Interviewer: The target is an aldo/keto reductase from Paenibacillus, possibly just one domain of it.

Target sequence: MYKIKTGEEFEGAIHEAIRAGYRHFDTAKIYGSEEALGREIQKSGIPREQLFITSKVWTTGFGYEATKRAFEQTCKKLKVAYLDMYLIHFAGPHYLEAWRAMEELYSEGKIKVIGVANFEIDHREHIRKLFIK

Starting minibinder: MSFKEVKERFIEIVKDYADSYSVEEEEDSLRIVFEHNGRSYTLELENVKLEDLPEPVVIGELIADNGRAVMKMMRIGGKHHKLILETMLSELQ

Co-folded model of the target and the binder:
Amino acid sequence: MYKIKTGEEFEGAIHEAIRAGYRHFDTAKIYGSEEALGREIQKSGIPREQLFITSKVWTTGFGYEATKRAFEQTCKKLKVAYLDMYLIHFAGPHYLEAWRAMEELYSEGKIKVIGVANFEIDHREHIRKLFIK
Amino acid sequence: MSFKEVKERFIEIVKDYADSYSVEEEEDSLRIVFEHNGRSYTLELENVKLEDLPEPVVIGELIADNGRAVMKMMRIGGKHHKLILETMLSELQ
Repeated sequence: MYKIKTGEEFEGAIHEAIRAGYRHFDTAKIYGSEEALGREIQKSGIPREQLFITSKVWTTGFGYEATKRAFEQTCKKLKVAYLDMYLIHFAGPHYLEAWRAMEELYSEGKIKVIGVANFEIDHREHIRKLFIK
Repeated sequence: MSFKEVKERFIEIVKDYADSYSVEEEEDSLRIVFEHNGRSYTLELENVKLEDLPEPVVIGELIADNGRAVMKMMRIGGKHHKLILETMLSELQ
């Protein structure tokens, strides 16, 4: 797994990671590196199905409609039609609405794995109530 | 792929990370308590049927001994179980 930590200055590092055989890339909206990753994976010519791409929605993208728009922007920057994994980066206002949008995208096949990162146990219990009936 | 096979896959993966582990298994759930890098983790898997999907899903949770937890929802037929567990471990560090 190659984790992309910050901005466009890492485009050369992404190139070298691809050359070294990395196929799993972990990024996020807030890192500012989605466009750089998108350019490098497109240049590589690697078939999309051989890549595992993870991104994360930031708190400014929470809300049912906002999260759907954030997903579309992320896919546009990455130049992909789907994500392998999409995560709620932090718990914050409207994260349950963000989760509802992610469940819809998951059921449509646009995200293969959905989840949360950096959550506390009480936020986890709220998400469980929405999933487990 | 069956949920039984998913459980077997995750048990094999945890064996690669664990200094010690214990497994509690039921038909639609799995719990593995394991030690890794000086910390205790609990991995819980559940097989859940959603109304709008033709197949059940797997809900996986990883809980660290400090109370932090992460959760992923994946399809039974998914193939990236090791990457998913690695991601969960990385998120709890």

Designer: All the structures and binding effects here are computed predictions, and none is a laboratory measurement.

Interviewer: Would Asp52Ser strengthen the binder's grip on the target?

Designer: Yes, it is predicted to. In a binder loop, Asp52 has no lasting contact, whereas serine hydrogen-bonds to the target's Glu103. Removing a negative charge near that glutamate may also help. This variant becomes the reference.

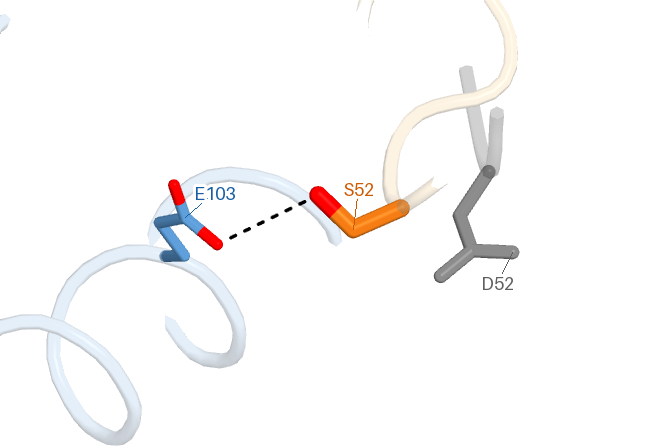
Asp52Ser near the target's Glu103, with the old side chain in gray, the new one in orange and target residues in blue. The close-ups each come from a single predicted structure, whose polar contacts are dashed; the text follows the consensus of the predictions, so the two can differ.

Interviewer: Up, down or flat: how does Leu83Glu affect binding?

Designer: Flat, as modelled. In the binder's second helix, glutamate rests against the target's His24 and Phe52 as leucine does, but loses the contact with its Met1. The reference stays.

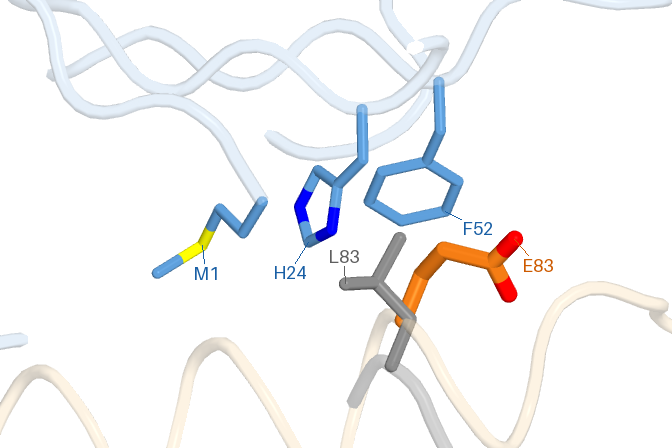
Leu83Glu with the target's Met1, His24 and Phe52.

Interviewer: Which way does binding move with Val70Thr?

Designer: Upward, in the prediction. Val70, on the binder's fifth strand, only grazes the target from Val116 to Phe119. Threonine has a similar branched shape but adds a hydroxyl, and it hydrogen-bonds to the backbone of Val116, which plausibly explains the gain. The binder's Arg68 also forms a salt bridge with the target's Glu120, though Ser52 loses its hydrogen bond. The new reference carries both Ser52 and Thr70.

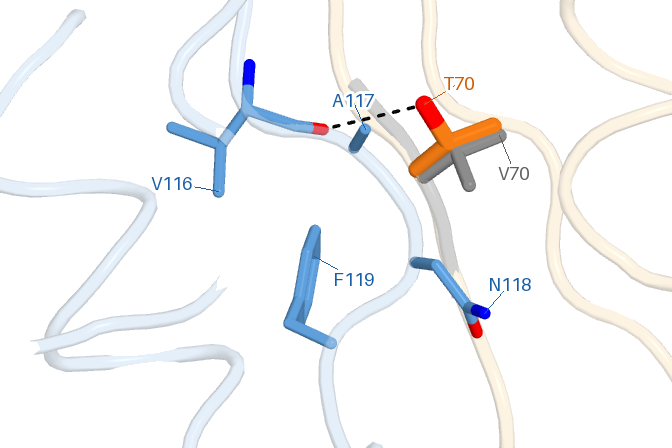
Val70Thr with the target's Val116, Ala117, Asn118 and Phe119.

Interviewer: How would Glu44Gln change the interaction?

Designer: It likely wouldn't change predicted binding. On the binder's third strand, a salt bridge to the target's Arg124 becomes a hydrogen bond, which seems to serve about as well.

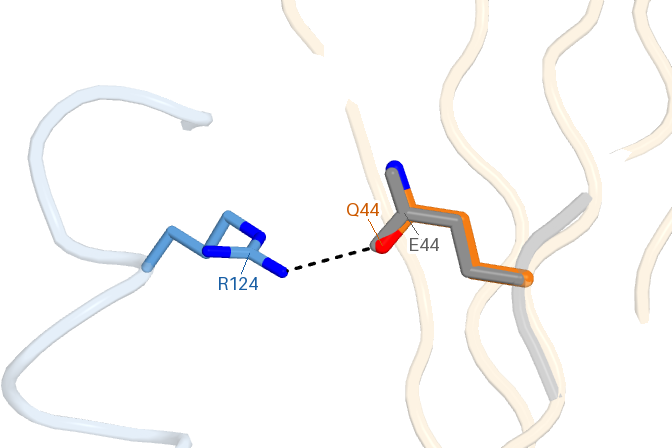
Glu44Gln with the target's Arg124.

Interviewer: Would Glu44Asp tighten the grip?

Designer: No, computed binding stays roughly where it is. The shorter aspartate has no stable contact with Arg124 at all, so that bridge appears dispensable. The reference keeps Glu44.

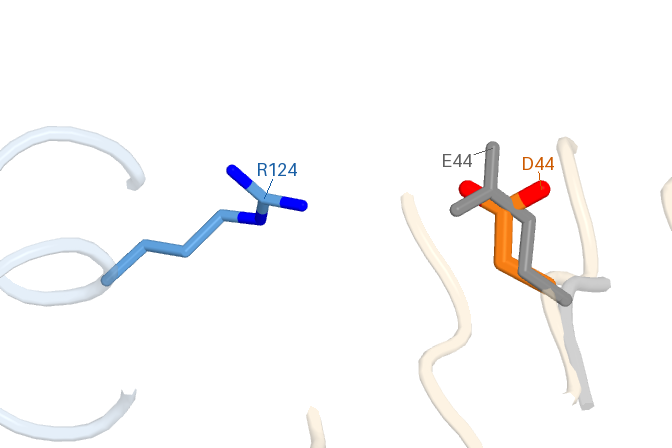
Glu44Asp with the target's Arg124.

Interviewer: Now Leu83Glu again, this round with Thr70 in place. Up, down or flat?

Designer: Up, in the model. Both side chains lie against the target's His24 and Phe52, so the visible change is in the neighbors. The binder's Glu86 and Thr87 gain hydrogen bonds to His24, and its His80 gains one to the backbone of the target's Glu49. The helix may sit better, and the contrast with the earlier round suggests that the effect depends on the rest of the binder. Glu83 joins the reference.

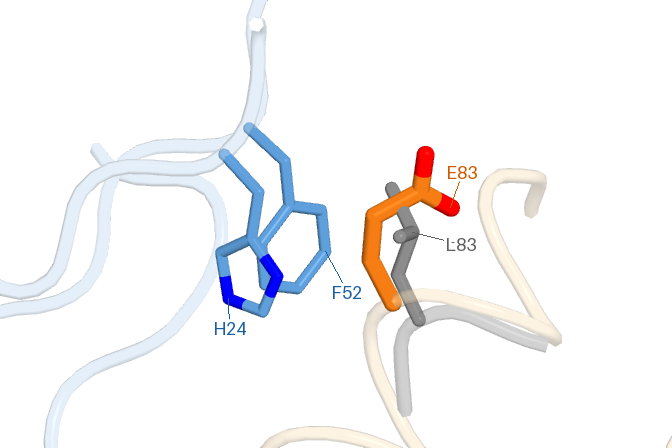
Leu83Glu with the target's His24 and Phe52.

Interviewer: In which direction does Arg68Glu take binding?

Designer: Neither, by the prediction. On the fifth strand, Arg68 hydrogen-bonds to the target's Asn118, lies along Phe119 and pairs with Glu120. Glutamate keeps a bond to Asn118 but brings a like charge close to Glu120. The contacts don't explain why that costs so little. Arg68 stays.

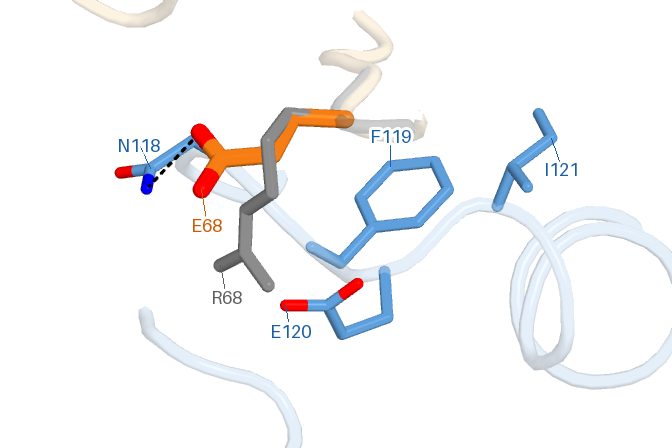
Arg68Glu with the target's Asn118, Phe119, Glu120 and Ile121.

Interviewer: What would Ile59Leu do to the interaction?

Designer: It is expected to weaken it. Ile59, on the binder's fourth strand, nestles against the target's Phe131 and Ile132. Leucine keeps Ile132 but trades Phe131 for Arg128, and the binder's Ile63 loses the target's Ile121. The two side chains are the same size, so the position of the branch probably matters on this hydrophobic patch. The mutation is dropped.

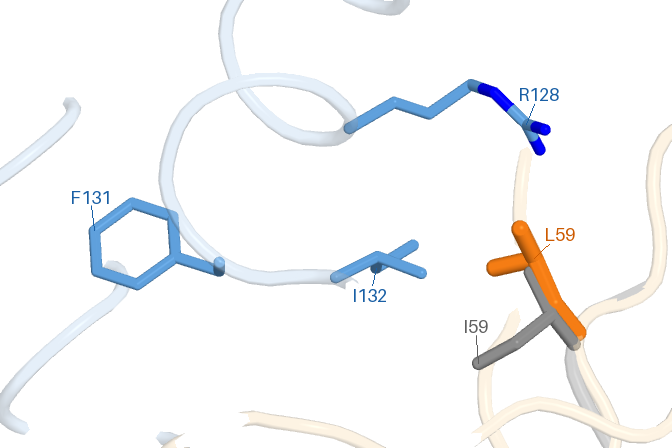
Ile59Leu with the target's Arg128, Phe131 and Ile132.

Interviewer: Would Glu86Arg give a firmer hold?

Designer: No, the modelled hold is about the same. From the second helix, either residue hydrogen-bonds to the target's His24, and arginine also leans on it. Histidine can donate or accept a hydrogen bond, which may be why either charge fits. The reference is unchanged.

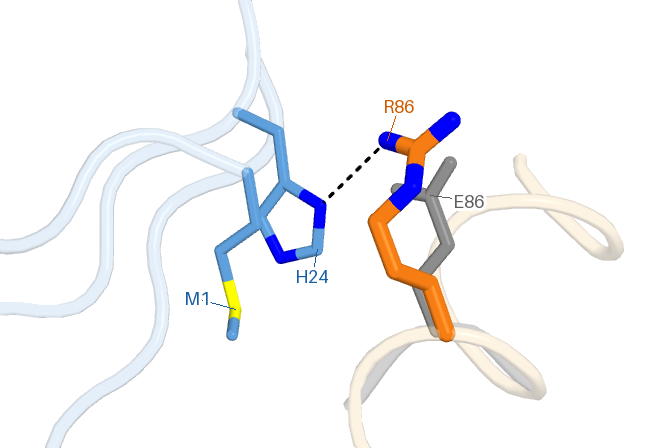
Glu86Arg with the target's Met1 and His24.

Interviewer: Up, down or flat for Thr87Phe?

Designer: Predicted binding goes down. Thr87, in the same helix, hydrogen-bonds to the target's His24 and touches its Met85. Phenylalanine gives up that bond while reaching the target's Met1, Asp26, Thr54, Met85 and Leu87. Further away, the backbone bond between the binder's Gly67 and the target's Ile121 disappears. The ring may shift the whole binder, so touching more of the target is no guarantee of a better fit. Thr87 remains.

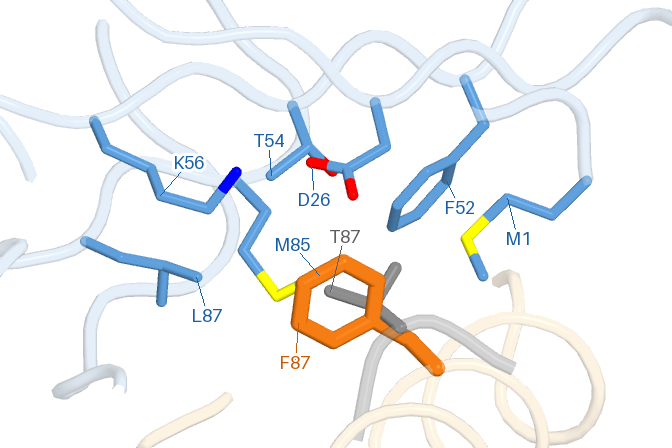
Thr87Phe with the target's Met1, Asp26, Phe52, Thr54, Lys56, Met85 and Leu87.

Interviewer: Which direction does binding take with Ala69Gly?

Designer: Downward, as computed. Ala69, on the fifth strand, makes backbone hydrogen bonds with the target's Asn118 and Phe119 and sits against Phe119. Glycine loses these, and its backbone bonds to the target's Arg124 instead. With no methyl group and more flexibility, it probably holds the strand in place less well. The reference keeps alanine.

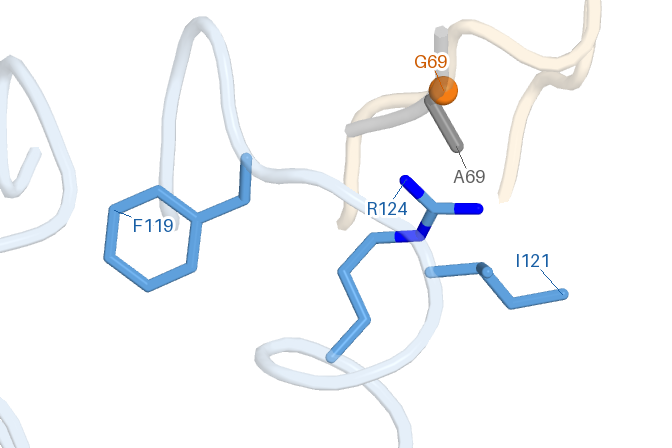
Ala69Gly with the target's Phe119, Ile121 and Arg124.

Interviewer: How would Lys72Phe alter the interaction?

Designer: Predicted binding would hardly change. Further along that strand, lysine lies across the target's Met85, Leu87 and Val113, presumably using its long hydrocarbon stem. Phenylalanine keeps only Val113, so the more hydrophobic residue finds no extra contact. Lys72 stays.

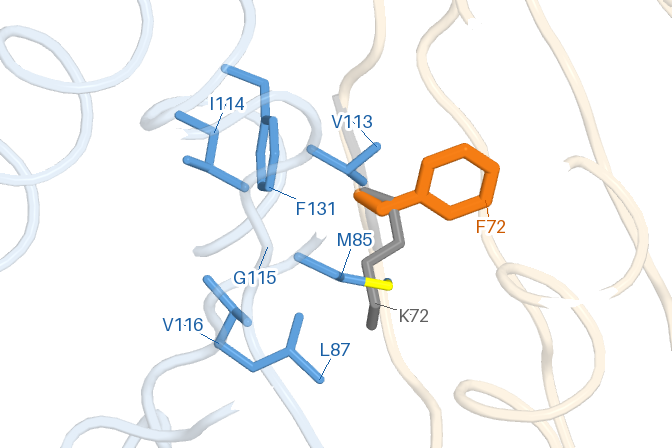
Lys72Phe with the target's Met85, Leu87, Val113 to Val116, and Phe131.

Interviewer: Would Arg68Thr strengthen the grip?

Designer: No, it is predicted to stay much the same. Threonine only brushes the target's Phe119, Glu120 and Ile121, without arginine's salt bridge or its bonds to Asn118. The reference stands.

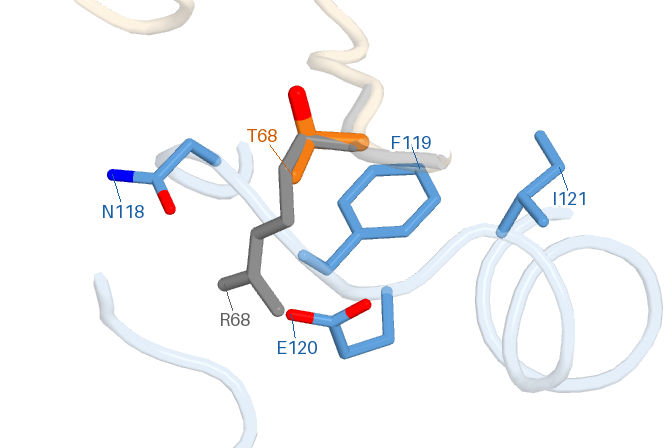
Arg68Thr with the target's Asn118, Phe119, Glu120 and Ile121.

Interviewer: And Arg68Tyr: up, down or flat?

Designer: Flat in the model. Tyrosine lies against Phe119 and Glu120 but makes none of arginine's polar bonds. Acidic, small and aromatic replacements all fare alike, suggesting that this side chain contributes little despite its contacts. Arg68 is retained.

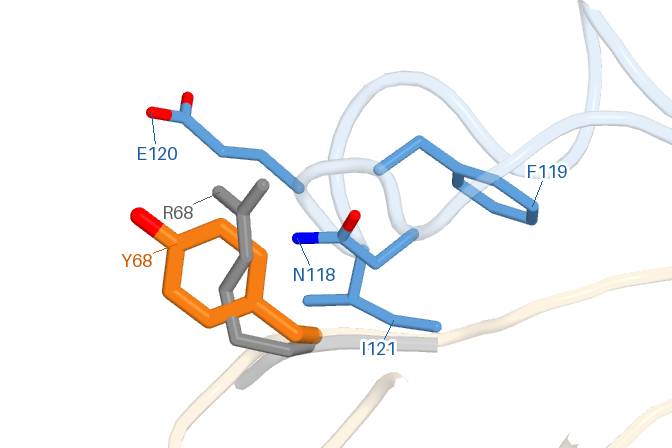
Arg68Tyr with the target's Asn118, Phe119, Glu120 and Ile121.

Interviewer: Which way does Glu61Gln move binding?

Designer: Downward, in the prediction. Glu61, on the fourth strand, lies against the target's Arg124 and forms a salt bridge with it. Neutral glutamine only skims the target's His123 and Ile127, and the binder's Glu44 and Glu46 also lose their bridges to Arg124 and Arg128. The charge at 61 may anchor this side of the interface, so it stays.

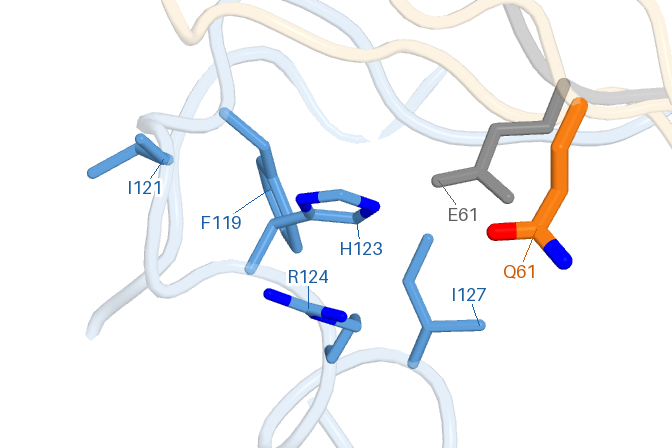
Glu61Gln with the target's Phe119, Ile121, His123, Arg124 and Ile127.

Interviewer: How would Glu83Asp change the interaction?

Designer: Little change in binding is expected. Aspartate keeps the contacts with the target's His24 and Phe52 and adds a hydrogen bond to His24, with no clear benefit. Either acid seems to suit, and the reference keeps Glu83.

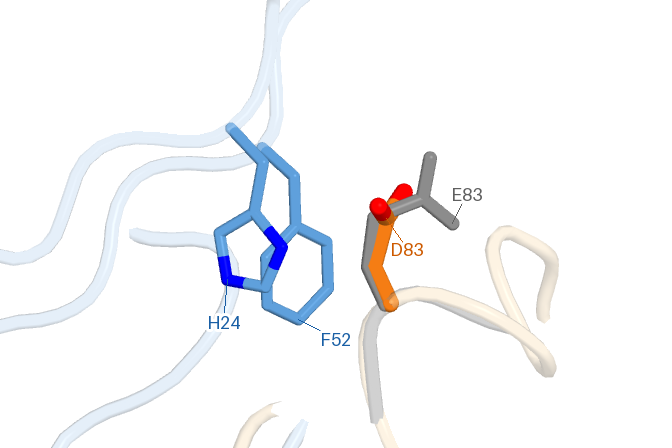
Glu83Asp with the target's His24 and Phe52.

Interviewer: Which design comes out best overall?

Designer: The one with Asp52Ser, Val70Thr and Leu83Glu. It is predicted to bind far better than the start, and its interface is modelled with confidence.

Final sequence: MSFKEVKERFIEIVKDYADSYSVEEEEDSLRIVFEHNGRSYTLELENVKLESLPEPVVIGELIADNGRATMKMMRIGGKHHKEILETMLSELQ

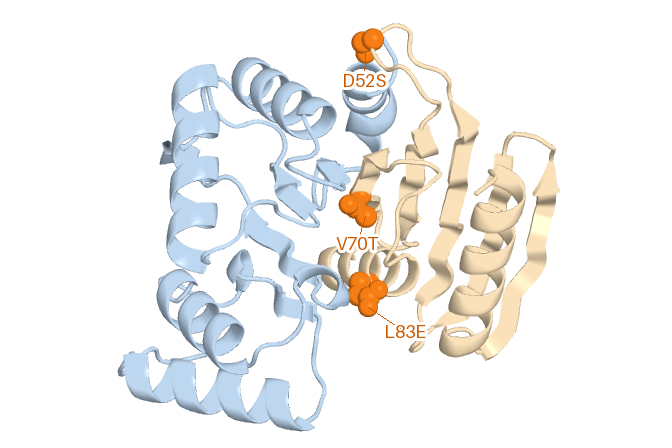
The whole final complex, with the target pale blue, the binder pale orange and the side chains that differ from the start as orange spheres.

Interviewer: What does this target want from a binder?

Designer: The predictions favor a strand that pairs backbone to backbone with the target between Ile114 and Ile121, through binder residues 67, 69, 71 and 73. Within it they favor alanine at 69, against Phe119, and threonine at 70, bonding to Val116. Met71 and Met73 supply hydrophobic contact with the target's Phe131, though neither is varied here.

On the neighboring strand, they favor isoleucine at 59 for Phe131 and Ile132, and glutamate at 61 for Arg124. In the helix facing the target's His24 and Phe52, they favor a small polar residue at 87 and, with Thr70 present, an acid at 83. Serine is preferred to aspartate at 52, while binder positions 44, 68, 72 and 86 tolerate the replacements tried. The changes predicted to be worth avoiding are leucine at 59, a neutral glutamine at 61, glycine at 69 and a bulky ring at 87.